Student: What is the starting design, and how does it sit on its target?

Tutor: It is a 69-residue minibinder against an allene oxide cyclase barrel-like domain-containing protein from Pseudonocardiaceae. All structures and binding effects here are computed, not measured.

Student: Here are the sequences.

Target: MTAENSGYATGTVEIVSYQDNRLGPADPSGIELLYTITEFQYTGGMDGRGYHVYIQRVHSDTGPFRVMARVVGSLGGRSGTFVTEGTGTRRPTGPVDVDWHIVEGSGTGELTGATGSGTVTTTDDGVVRYTLSYQLPQGRSTVTSSWGGG

Starting binder: MDWENIDLKAMTKEEVKKARKKLKKEYEKAEEATEDSDDPDNPKAARLLAYLLREARIALQLHRAKQRR

Predicted structure:
């Protein structure tokens, strides 16, 4: 099999653990700050364990969140770790979409130099799926040389 | 239904599915500012329903993970 500069991973995410915490006391603004610690198991083109923290600002029943995570496992058959960042909006019903990306410079092992971006979608009834379009370095520079370029 | 005393964590997957379906229906009604002629606590009811919907979604995720292991 020939190594490639880019790939596209899809698959499913299963929750392993979940802990939702209020950050500080309530006040008259009605805005609550939450942080949520979640562990996920990724399966598919990405295969490994994700350790996530969500920071959320909630007013009433909706609000934006930011997530950071470290994923330990494999991506496209290559082993290592990487960090992701994402944003989304929590809501009580309907699907929730998260835009996420690999933090540049965060890859280790066979994933050194990995970049990528994609989505994570949680359906109304809690099914979680992801996409990740990613690139792995093939040598010196992807701008000026390569066997496949891209 | 008595949402203030419901314990989603004690429910089976099927019971959570049924509860969630009912919660969604009642939440949508409450969000549309439906029949609140006799409900001075309507905003509190909507918040409770939203909270329970979030917890039900998570409960379903946990049930699916246990069944696949």
């Amino acid at each position: 099999m020939t190594a490639e500069n880019s790939g596209y991973a899809t698959g499913t995410v299963e929750i392993v653990s979940y802990q939702d915490n209020r950050l500080g006391p309530a006040d008259p603004s009605g805005i609550e700050l939450l942080y949520t610690i979640t562990e996920f198991q990724y399966t598919g083109g990405m295969d490994g364990r994700g350790y996530h923290v969500y920071i959320q600002r909630v007013h009433s029943d909706t609000g934006p969140f930011r997530v950071m995570a470290r994923v330990v496992g494999s991506l496209g058959g290559r082993s290592g770790t990487f960090v992701t960042e994402g944003t989304g909006t929590r809501r009580p019903t309907g699907p929730v979409d998260v835009d996420w990306h690999i933090v540049e410079g965060s890859g280790t092992g066979e994933l050194t130099g990995a970049t990528g971006s994609g989505t994570v979608t949680t359906t109304d009834d809690g099914v979680v799926r992801y996409t990740l379009s990613y690139q792995l370095p093939q040598g010196r520079s992807t701008v000026t040389s390569s066997w496949g370029g891209g | 239904m008595d949402w203030e005393n419901i314990d989603l964590k004690a429910m089976t997957k099927e019971e959570v599915k049924k509860a969630r379906k009912k919660l969604k229906k009642e939440y949508e009604k409450a969000e549309e500012a439906t029949e609140d002629s006799d409900d001075p606590d309507n905003p509190k009811a909507a918040r409770l329903l939203a909270y329970l919907l979030r917890e039900a979604r998570i409960a379903l995720q946990l049930h699916r993970a246990k069944q696949r292991r």

Tutor: The binder's second helix lies across target strands at Ile15 and Tyr18 and loops at Pro92 and Asp124, with the first helix also touching those loops. The best design so far is our template.

Student: What does A50M/R57Q do?

Tutor: It is inferior by the score, with no reliable placement on the target. Binder Ala50 touches target Asp61 and Pro92, while binder Arg57 forms a salt bridge with target Asp124 and hydrogen bonds to that residue's backbone and Gly94's. Glutamine lacks the charge, but either swap could be responsible.

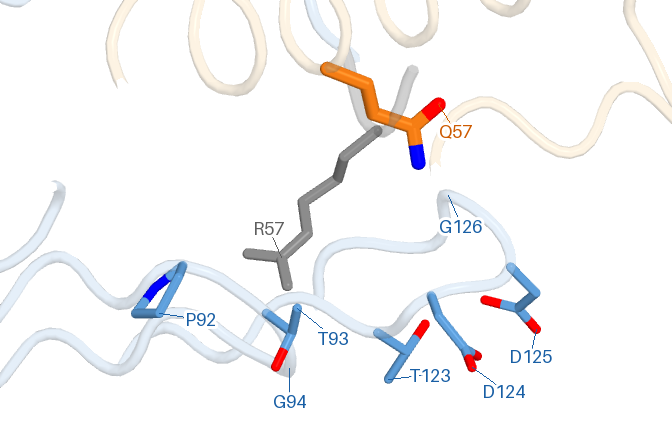
R57Q near target Gly94 and Asp124, with the old side chain gray, the new one orange and target residues blue. Throughout, dashed lines are the polar contacts of just the one model drawn; the discussion ignores those that don't recur across predictions.

Student: And A50R/A65L?

Tutor: Inferior by the score, and its pose is uncertain. Binder Ala65 only grazes target Glu14 and Ile15. Both alanines become much larger, so crowding is possible.

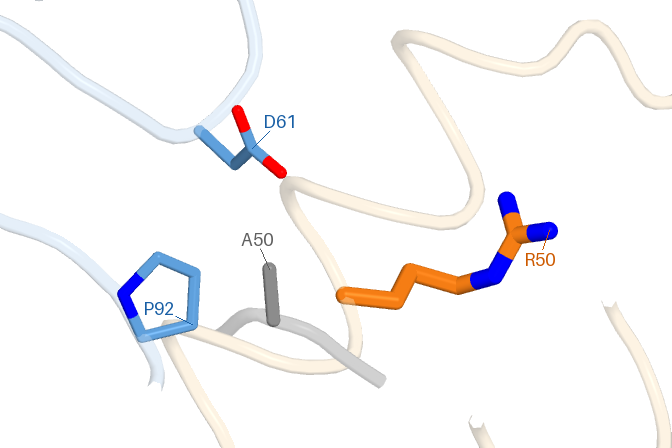
A50R overlaid on the earlier pose, beside target Asp61 and Pro92.

Student: How about L53F/I58L?

Tutor: By the score it is inferior, without a dependable pose. Binder Leu53 rests on target Pro92 and Thr93, and binder Ile58 on target Ile15 and Tyr18. Both swaps stay hydrophobic, so shape may matter.

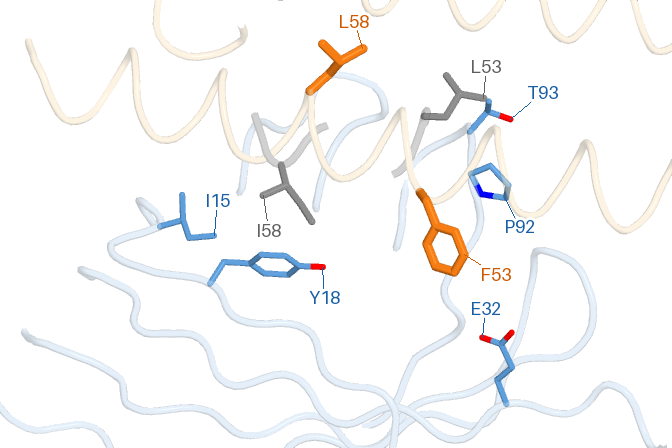
L53F/I58L overlaid on the earlier pose, near target Ile15, Tyr18 and Pro92.

Student: What happens with K24Y/L53M?

Tutor: This mutant is inferior by the score and cannot be placed with confidence. Tyrosine cannot reproduce binder Lys24's salt bridge to target Asp124, though the flexible methionine replacing binder Leu53 might also contribute.

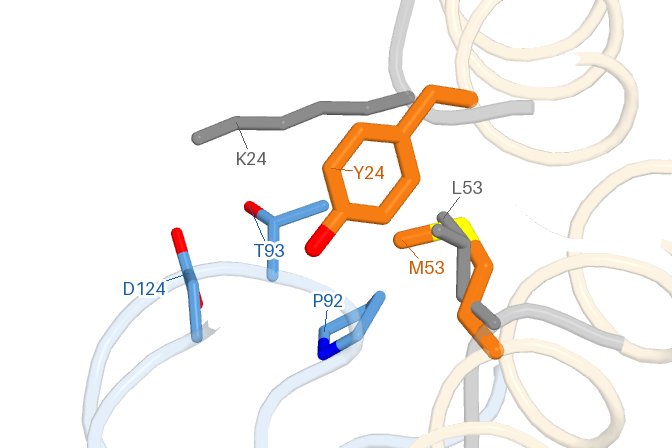
K24Y/L53M near target Pro92, Thr93 and Asp124.

Student: And Y27I/R57N?

Tutor: Inferior by the score, again with an unclear pose. Binder Tyr27 leans on target Pro92, a common pairing of rings that isoleucine cannot offer. Asparagine also lacks binder Arg57's reach and charge.

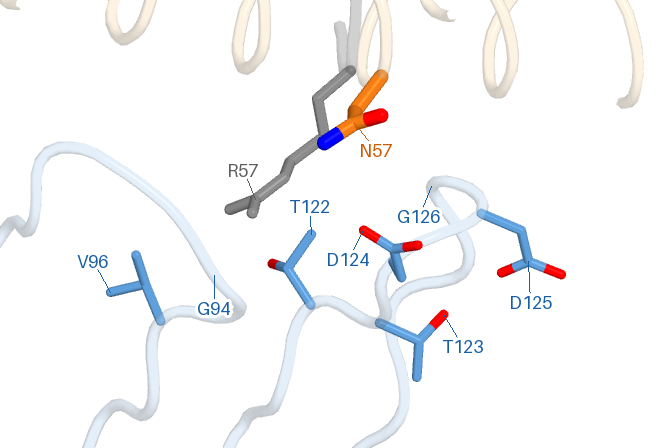
R57N near target Gly94, Thr122 and Asp124.

Student: What about L60N?

Tutor: That single swap is inferior by the score, and no convincing pose emerges. Binder Leu60 lies against target Asp125. Its nonpolar bulk may matter there, or asparagine may weaken the helix.

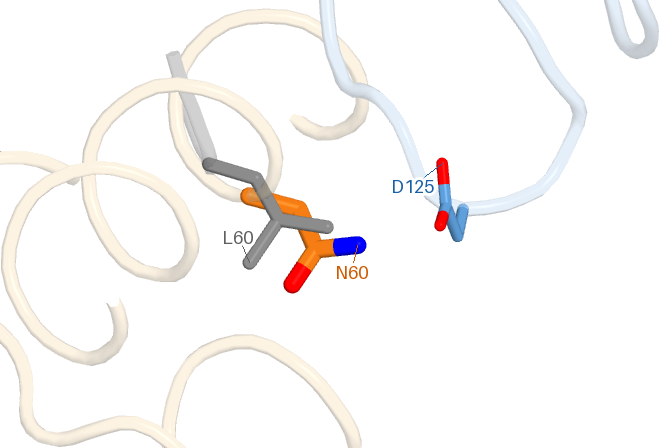
L60N beside target Asp125.

Student: How does Y27N/R57T fare?

Tutor: It too is inferior by the score, with its placement unresolved. It removes the binder's ring beside target Pro92 and a positive charge beside target Asp124; their effects cannot be separated.

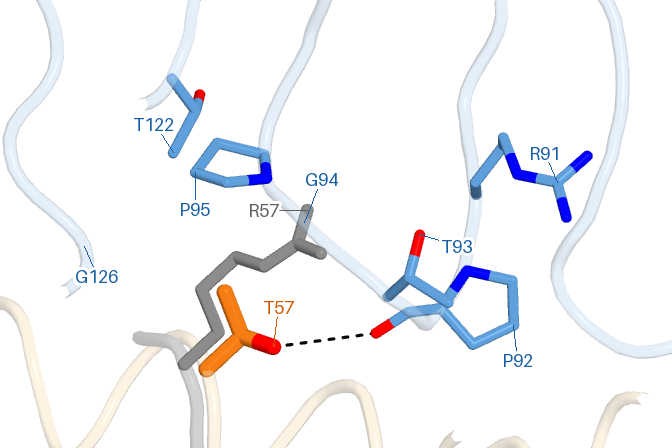
R57T near target Arg91, Gly94 and Thr122.

Student: And I58L alone?

Tutor: By the score, inferior, with no trustworthy pose. Leucine merely shifts a side-chain branch, which suggests that isoleucine's particular shape suits target Ile15 and Tyr18.

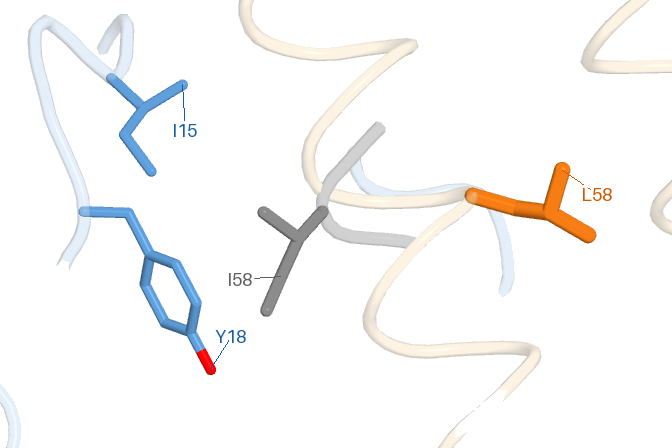
I58L overlaid on the earlier pose, beside target Ile15 and Tyr18.

Student: What does L62N/R64D give?

Tutor: A mutant inferior by the score, whose pose is doubtful. Binder Leu62, which touches target Ile15, turns polar. Binder Arg64, salt-bridged to target Asp125, turns negative and could repel it.

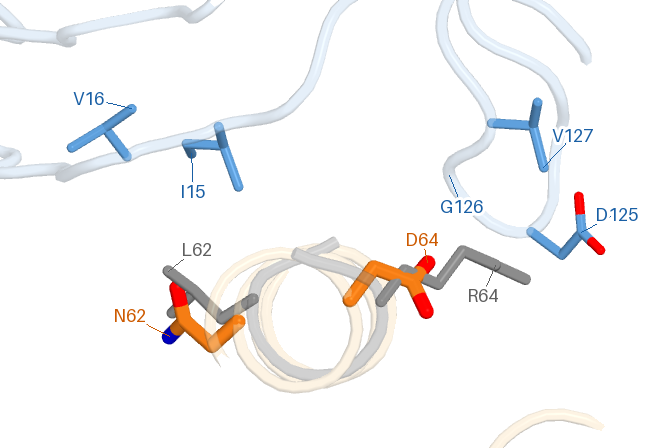
L62N/R64D overlaid on the earlier pose, near target Ile15 and Asp125.

Student: And R20Q?

Tutor: It is superior by the score and becomes the template. Binder Gln20 keeps arginine's contact and backbone hydrogen bond with target Asp124 but gives up the salt bridge. Binder Lys24 now presses against that aspartate. Binder Arg57 trades its hydrogen bond to the Asp124 backbone for one to target Arg91's, and shifts from target Gly126 to Thr122, while binder Leu53 leaves target Thr93. Perhaps the binder had too much positive charge around one aspartate.

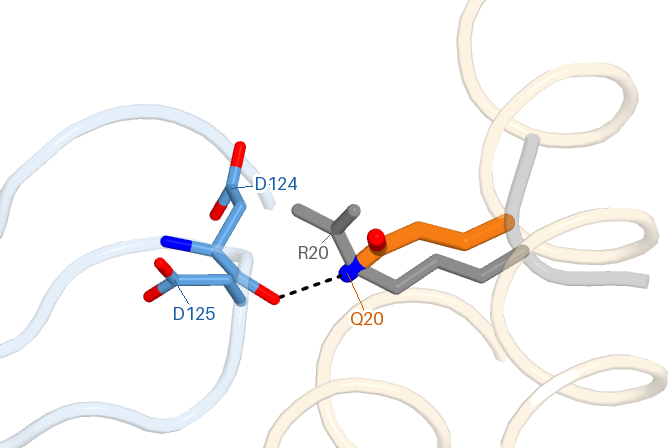
R20Q beside target Asp124 and Asp125.

Student: What about L53V/I58K/R68K?

Tutor: It is far inferior by the score and has no credible pose. Valine shortens the binder side chain at target Pro92, and lysine puts a charge in Ile58's place against target Tyr18; either could hurt. R68K preserves the charge that pairs with target Glu14.

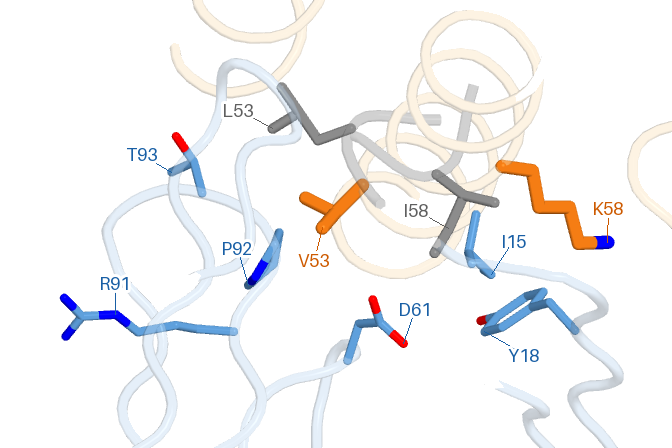
L53V/I58K overlaid on the earlier pose, near target Tyr18 and Pro92.

Student: And A50I/L62R?

Tutor: Inferior by the score. Binder Ile50 adds target Ser60 and Asp61 to alanine's contact with Pro92, and binder Ala65 reaches target Glu14. But binder Arg62 only brushes target Ile15, where leucine made firm contact. That lost hydrophobic contact may outweigh the additions.

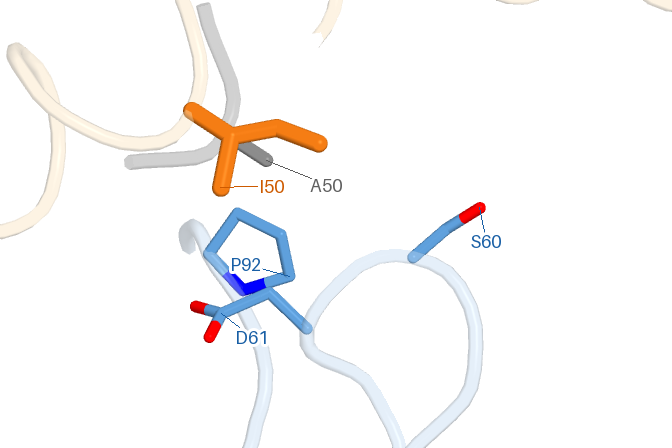
A50I beside target Ser60, Asp61 and Pro92.

Student: How does Q61M/L62F do?

Tutor: By the score it is superior, and both swaps enter the template. Binder Met61 keeps glutamine's contacts with target Ile15, Gly126 and Val128 and adds Phe40. Binder Phe62 extends from target Ile15 across Val16, Ser17 and Tyr18. Binder Leu53 also regains target Thr93, and binder Ala65 meets target Glu14. Fuller coverage of these largely nonpolar strand residues probably helps, though neither swap appears alone.

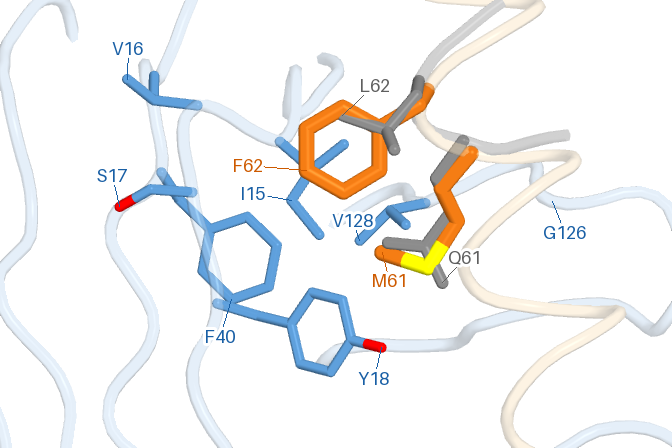
Q61M/L62F against target Ile15, Tyr18, Phe40 and Val128.

Student: And P43K/R68K?

Tutor: Superior by the score, so both carry forward. Binder Arg68 only skims target Glu14 in the template, whereas Lys68 forms a salt bridge with it and a hydrogen bond to target Thr12. Binder position 43 makes no lasting target contact either way, but removing proline might steady the helix. The earlier setback involving R68K therefore probably reflects its companion swaps.

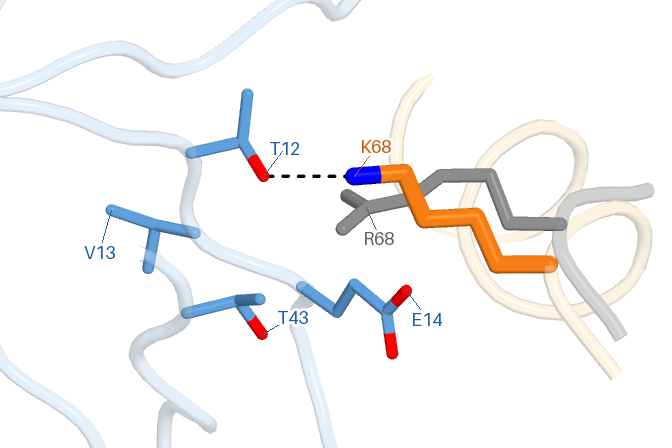
R68K near target Thr12 and Glu14.

Student: What about R47K/R54Y/R64N?

Tutor: This mutant is superior by the score and takes over as template. Binder Arg47 hardly reaches the target, but Lys47 forms a salt bridge with target Glu32. Binder Arg54 bonds with target Tyr18 and Asp20, yet sits near the like charge of target Arg90. Tyr54 instead lies along target Arg90, Arg91 and Pro92, hydrogen bonding to the backbones of Asp61 and Arg91. Binder Asn64 loses arginine's salt bridge but bonds to the backbone at target Asp125 and Gly126. Relieved repulsion may help, but the credit cannot be divided.

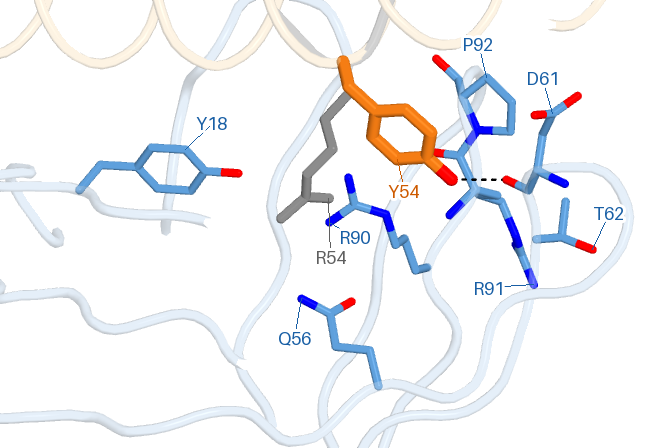
R54Y near target Asp61, Arg90, Arg91 and Pro92.

Student: And M1P/T34L/A46V?

Tutor: It is about level by the score, so the template stays. Binder positions 1 and 34 have no persistent target contact before or after. Binder Val46 meets target Asp61 more fully than alanine does, and binder Tyr27 gains a hydrogen bond to it, without evident benefit.

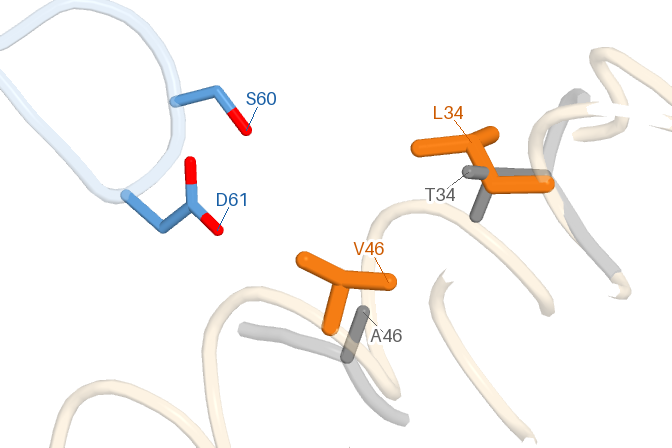
A46V/T34L, with target Ser60 and Asp61.

Student: Which design is best overall?

Tutor: The one carrying R20Q/P43K/R47K/R54Y/Q61M/L62F/R64N/R68K. It is far superior to the start by the score, with a confidently predicted interface.

Final binder: MDWENIDLKAMTKEEVKKAQKKLKKEYEKAEEATEDSDDPDNKKAAKLLAYLLYEARIALMFHNAKQKR

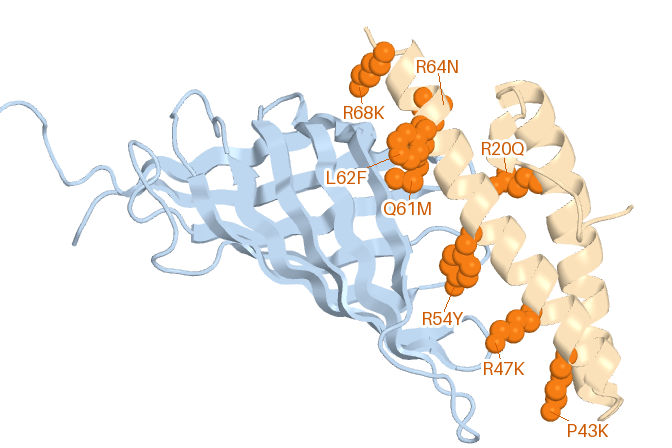
The final complex, with the target pale blue, the binder pale orange and side chains that differ from the start as orange spheres.

Student: So what does this target want from a binder?

Tutor: The predictions favor hydrophobic binder residues over the strands around target Ile15, Tyr18 and Phe40: Ile58, Met61 and Phe62. Around target Pro92, they favor binder Tyr27, Leu53, Tyr54 and a small Ala50.

At the acidic target loop of Asp124 and Asp125, they favor positive binder Lys24 and Arg57, neutral hydrogen bonders Gln20 and Asn64, and nonpolar Leu60. Binder Lys47 and Lys68 suit target Glu32 and Glu14.

They disfavor leucine at binder position 58 and asparagine at 60, each tried alone. Evidence from combined swaps also argues against replacing binder Arg57 or Leu53, enlarging Ala50, putting polar or charged side chains at 58 or 62, or placing an acid at 64.